User: What is the target, and where does the binder sit?

Expert: The target is eL38, a protein of the eukaryotic large ribosomal subunit. The site spans strands and neighbouring loops rich in lysine and arginine, with some hydrophobic side chains among them.

User: Here is the target: MMHPQKFVQSRPFSPLARGTWSSRTSNKMPRKIEEIKDFLLTARRKDAKSVKIKKNKDNVKFKVRCSRYLYTLVITDKEKAEKLKQSLPPGLAVKELK

And the starting design, a 75-residue minibinder: PSALEIAEELIEDYALASPEVARRYERVIDRIARSPAGRRLLARALDRVLARGGGSDEDDERILRRFRRRVRAAQ

In silico complex, binder last:
Amino acid sequence: MMHPQKFVQSRPFSPLARGTWSSRTSNKMPRKIEEIKDFLLTARRKDAKSVKIKKNKDNVKFKVRCSRYLYTLVITDKEKAEKLKQSLPPGLAVKELK
Amino acid sequence: PSALEIAEELIEDYALASPEVARRYERVIDRIARSPAGRRLLARALDRVLARGGGSDEDDERILRRFRRRVRAAQ
């Protein structure tokens, strides 16, 4: 019970003795997204409704509203943020906030 | 969109807004909060926003929790 789970399997299938360790972390999609590719995959979901973008002094925040959750990506590189904005699915509503 | 959904979007936008724009949102929110029905709507919307990922970023969570205190104090 010590560590946040027994490590090890990235694919907890019942044949694997240690597959249950990460149910706290791996069974839930993190609402804070860490990578641009994962944000794009989320924005391409059928239940993605809109994206909000906020440019701050030190970062740019992207938020995609899906049916159940609002997923957030924070990017510090403003050039990568601009490229991500250009890569969003064309039918998705995009709102840039001040 | 339902009144609840409109309130949720208002709260999400408020949490992201610059300080200048946030003051404009606060005036709208305060007007809604003058009635008991408006306060109940805002409280429900805020609880849903927090539960559905509105606090996934620590800065946004701080803003939303401060806002919840403000709504409760208006009662």

Each mutant is made from the best design so far, the reference. What do the comparisons rest on?

Expert: Every structure and binding outcome here is computed rather than measured.

User: Binder L16, in helix 1, rests against target K54, K61, K63 and L97. Does binding get worse or better with L16->E?

Expert: Far worse, by prediction. Glutamate keeps touching target K63 and L97 and forms a salt bridge with K63, but loses K54 and K61. Binder R52 also loses hydrogen bonds. Leucine probably suits the nonpolar stems of these lysines better.

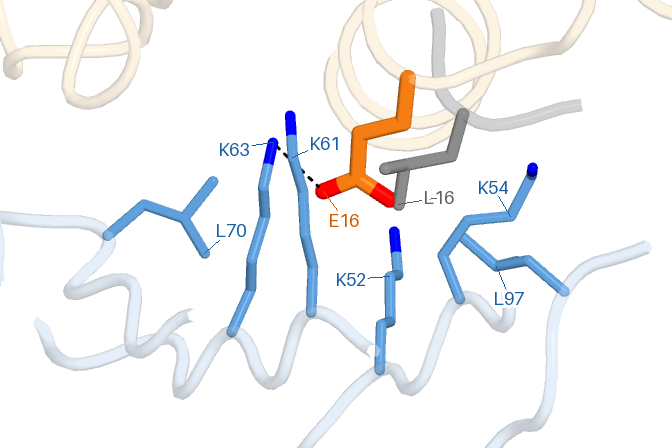
L16->E, old side chain gray and new orange, with target residues including K54, K61, K63 and L97 in blue. Each close-up shows one of several predicted models, with close polar atoms joined by dashes; the text counts only contacts that most of the models share.

User: Binder E12, in helix 1, forms salt bridges with target K52 and R65 and touches L70. Evaluate E12->H: better, worse or equivalent?

Expert: A much worse binder is predicted. Histidine still touches target L70, but the salt bridges disappear, suggesting that negative charge matters here.

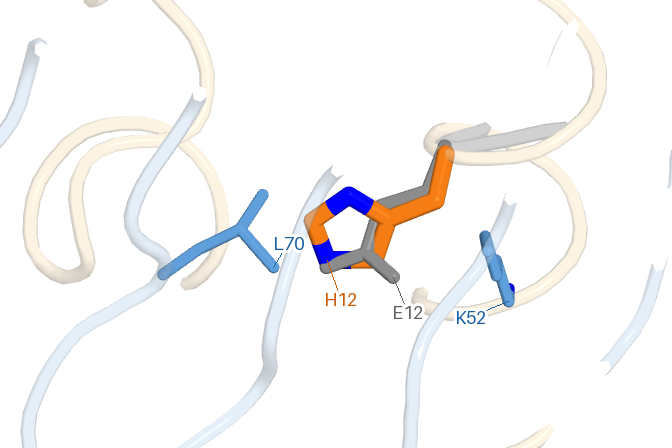
E12->H near target K52 and L70, with the old binder overlaid on the new pose.

User: Binder loop residue S56 touches target R31 and K32 and hydrogen-bonds to T72. Would dropping S56->D mean missing a better binder?

Expert: No, predicted binding declines. Aspartate touches target K32 and hydrogen-bonds to its backbone, which apparently does not make up for losing R31 and T72.

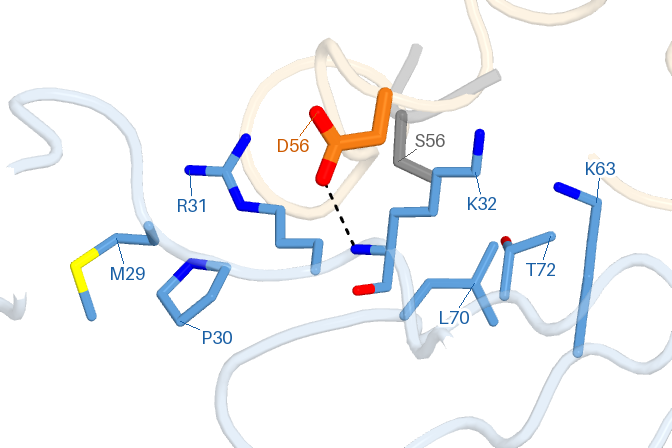
S56->D with target residues including R31, K32 and T72.

User: Binder R52, in helix 3, lies near target R65 and hydrogen-bonds to the backbones of S67, R68 and L70. How would affinity compare with R52->V?

Expert: Predicted affinity is higher, so this becomes the reference. Valine keeps only the backbone-to-backbone bond with target L70. Relieving repulsion from target R65 probably outweighs the lost bonds.

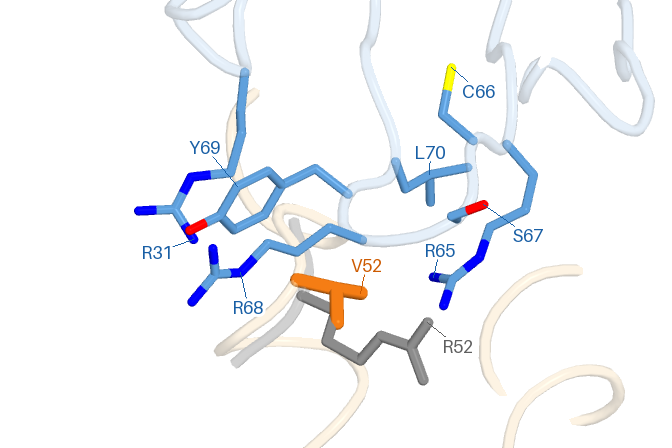
R52->V with target residues including R65, S67, R68 and L70.

User: In binder helix 1, E9 now forms a salt bridge with target K52, while L16 meets target K54, K61, K63 and L97. Rate E9->Q/L16->D.

Expert: Very harmful, by prediction. No reliable bound arrangement emerges, so the new contacts are unknown. Losing leucine's packing is a plausible cause, but the effects of the replacements cannot be separated.

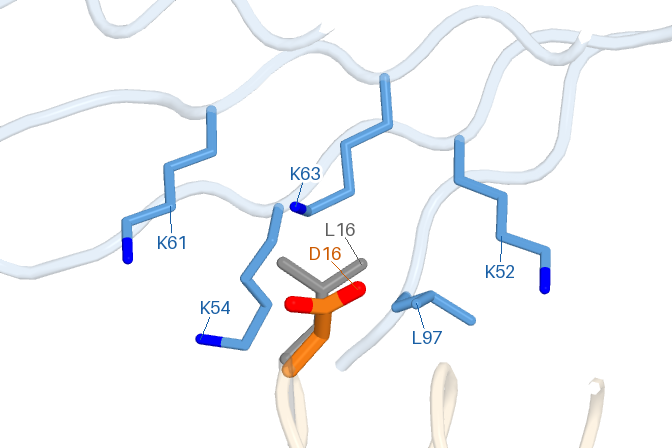
L16->D overlaid on the earlier design's pose, near target K52, K54, K61, K63 and L97.

User: With binder L16 still against that lysine and leucine patch, is L16->P tighter or looser than the reference?

Expert: Much looser, computationally, and its placement is uncertain. Proline lacks the backbone hydrogen that a helix uses for bonding, so it may distort helix 1 while also removing leucine's packing.

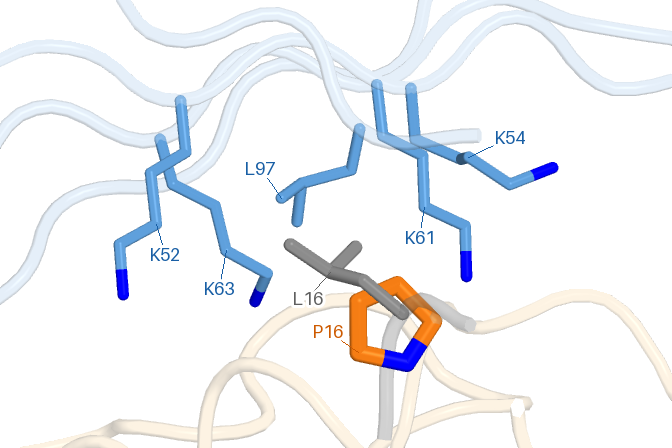
L16->P overlaid on the earlier design's pose, near target K52, K54, K61, K63 and L97.

User: Binder V52 makes only its backbone bond with target L70. Does V52->M make binding worse or better?

Expert: Better, by prediction, and it becomes the reference. Methionine keeps that bond and lies against target R65 and L70, while binder L16 gains contact with target K52. A flexible, uncharged chain likely supplies reach without arginine's repulsion.

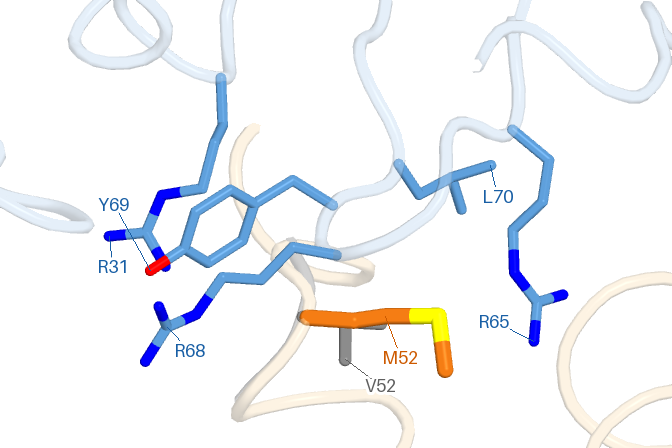
V52->M with target residues including R65, Y69 and L70.

User: Binder L16 now touches target K52, K54, K61, K63 and L97, and binder loop residue S18 grazes target K54 and K98. How do you evaluate L16->E/S18->E?

Expert: As a far worse binder in the predictions. Salt bridges form from binder E16 to target K61 and K63, and from binder E18 to target K54, but binder M52 and S56 lose some of their earlier packing. As with L16->E alone, charge pairing seems a poor substitute for leucine. The share due to S18->E is unclear.

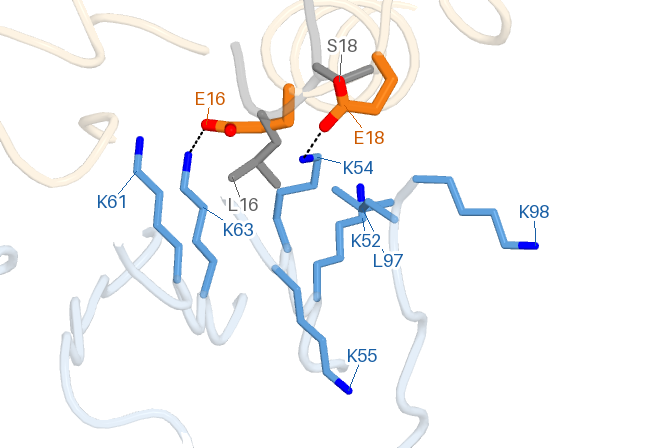
L16->E/S18->E with target residues including K54, K61, K63, L97 and K98.

User: Binder M52 lies against target R65 and L70. If I drop M52->W, do I miss a better binder?

Expert: No, predicted binding falls sharply. There is no dependable placement to inspect, but the large, rigid ring may not fit where methionine can bend.

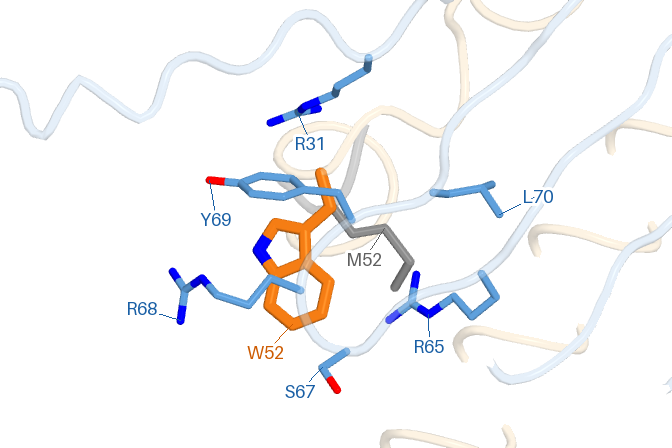
M52->W with target residues including R65, Y69 and L70.

User: Binder S56 currently touches target R31 and K32. Imagine changing only S56->Q. How would affinity compare?

Expert: Expected affinity is lower than the reference's. Glutamine keeps target R31 but loses K32, and binder M52 loses its packing against target L70. Together with the aspartate result, this suggests that small serine fits the loop better.

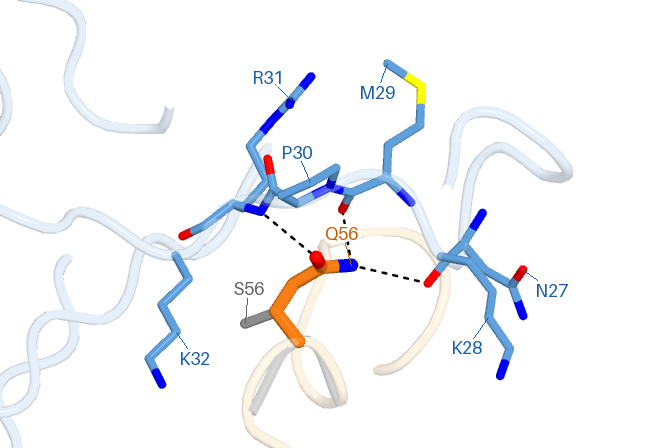
S56->Q near target P30, R31 and K32, with the old binder overlaid on the new pose.

User: In this reference, binder E9 only brushes target K52 and K95. Rate E9->P.

Expert: Neutral, by prediction, so the reference stays. Proline grazes target K52, and binder L16 loses contact with that lysine. Position 9 seems peripheral, though the contacts do not explain why the helix tolerates proline here.

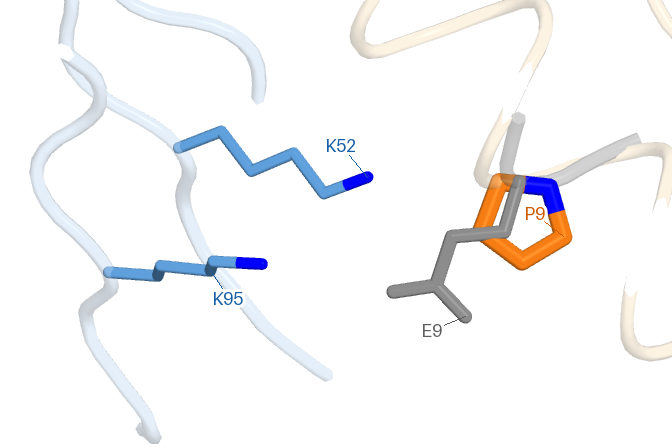
E9->P with target K52 and K95.

User: Binder L16 covers its lysine patch and target L97, while binder loop residue A17 hardly reaches target K54 and K98. Is L16->M/A17->W tighter or looser?

Expert: Tighter, as modelled, and both replacements join the reference. Methionine meets target K52, K54, K63 and L97, and tryptophan also rests on L97. Binder E12 gains packing against target L70, and binder S18 a backbone bond with target K98. Fuller hydrophobic coverage may explain the gain, but neither replacement can be credited alone.

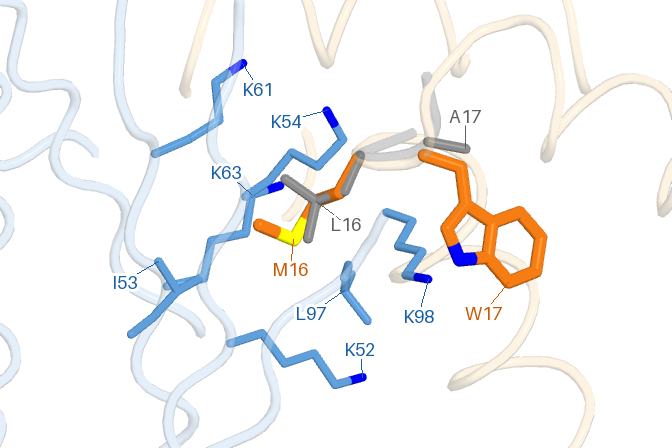
L16->M/A17->W with target residues including K52, K54, K63, L97 and K98.

User: Binder D60, in helix 4, forms salt bridges with target K61 and K63. Is binding worse or better with D60->E?

Expert: Worse, by prediction. Those bridges persist, but binder A51 loses its backbone hydrogen bond to target R31, and binder D57 its salt bridge with target K32. Although binder S56 gains a bond to target T72, the longer acid may nudge this region out of position.

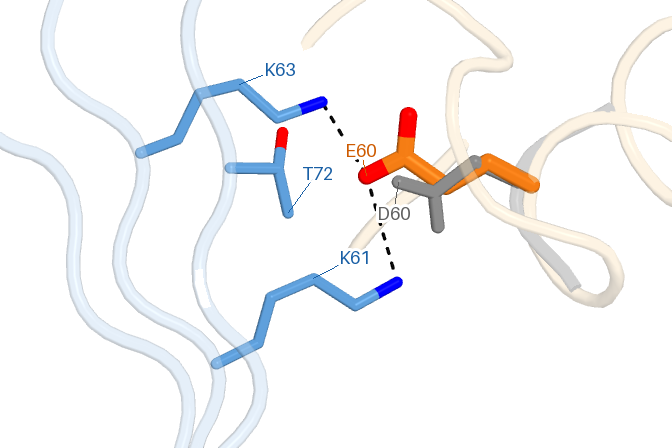
D60->E with target K61, K63 and T72.

User: Binder E12 pairs with target K52 and R65 and touches L70, and binder S18 shares a backbone bond with target K98. Evaluate E12->Q/S18->Q.

Expert: A far worse binder is expected. The binder shifts, neither glutamine holds a steady contact, and binder D13 loses its salt bridge with target K95. Lost charge at position 12 would fit the histidine result, although S18->Q may contribute.

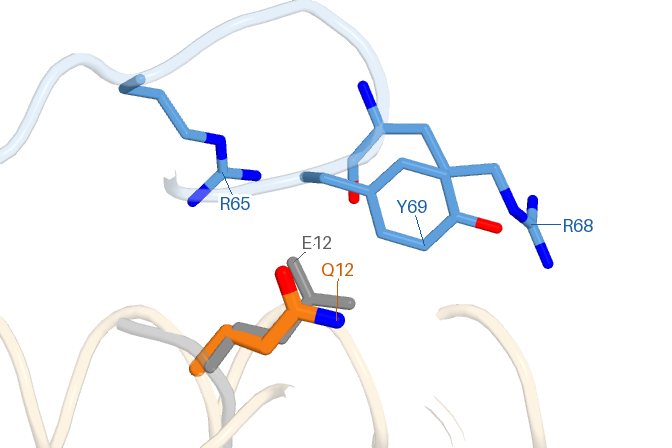
E12->Q near target R65, R68 and Y69, with the old binder overlaid on the new pose.

User: Binder E8, in helix 1, only skims target R65. Would skipping E8->D mean missing a better binder?

Expert: No, computed binding is far weaker. Aspartate has no stable target contact, and the binder sits differently. The slight original contact does not explain so large an effect.

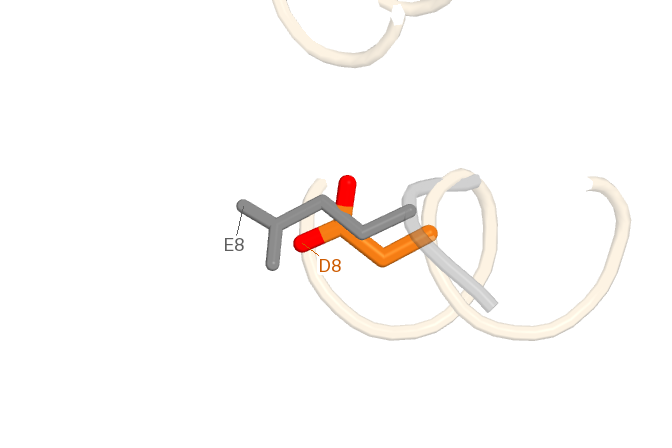
E8->D with the old binder overlaid on the new pose and no target residue close enough to draw.

User: Binder D59, in helix 4, scarcely contacts target K61. How would affinity compare with D59->Y?

Expert: Predicted affinity is comparable, so the reference stays. Tyrosine also just grazes target K61. Elsewhere, gains and losses may cancel: binder M52, for example, trades packing against target L70 for Y69.

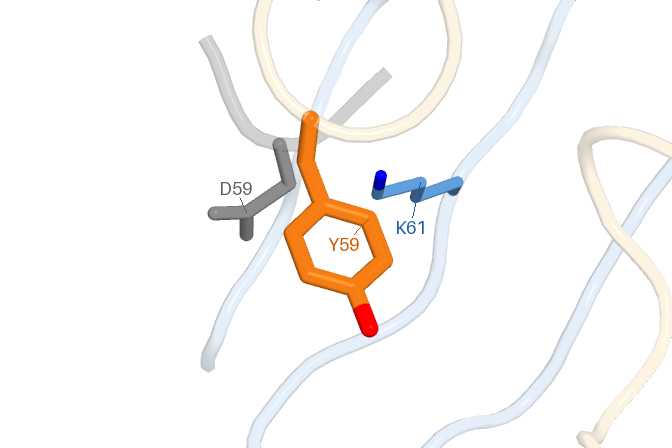
D59->Y with target K61.

User: Which design ranks highest overall?

Expert: The one carrying L16->M/A17->W/R52->M relative to the start. It is predicted to bind far better than the starting design, with a confidently modelled interface.

Its sequence is: PSALEIAEELIEDYAMWSPEVARRYERVIDRIARSPAGRRLLARALDRVLAMGGGSDEDDERILRRFRRRVRAAQ

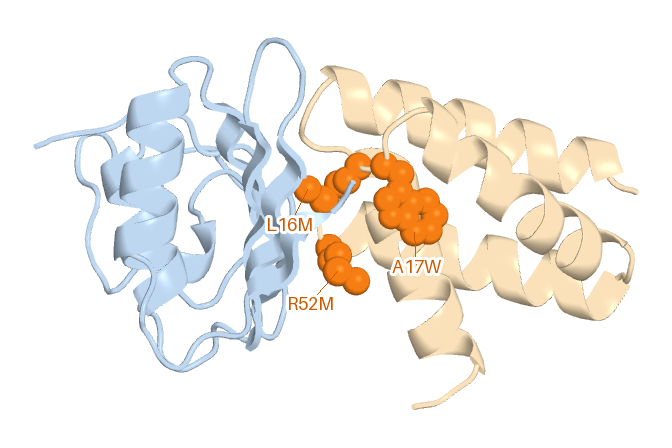
The final complex, target pale blue and binder pale orange, with side chains that differ from the start as orange spheres.

User: What does this target want from a binder?

Expert: The predictions favor well-placed acids around hydrophobic packing. Binder E12 pairs with target K52 and R65, and binder D60 with target K61 and K63, where aspartate outranks glutamate. Binder D13 bridges to target K52 and K95, and binder D57 to target K32 and K61, though no mutant changes those positions.

For packing, they favor leucine or methionine at binder position 16, against the target's lysine stems and L97, with the M16 and W17 pair ranking highest. Binder position 52 does best with flexible, uncharged methionine beside target R65 and L70, and position 56 with small serine beside target R31 and K32. Backbone bonds to target L70 and K98 complete the fit.

They disfavor acids or proline at binder position 16, arginine or tryptophan at 52, aspartate or glutamine at 56, removing the charge at 12, and shortening E8. Even on this positively charged surface, an added acid or salt bridge does not ensure better predicted binding.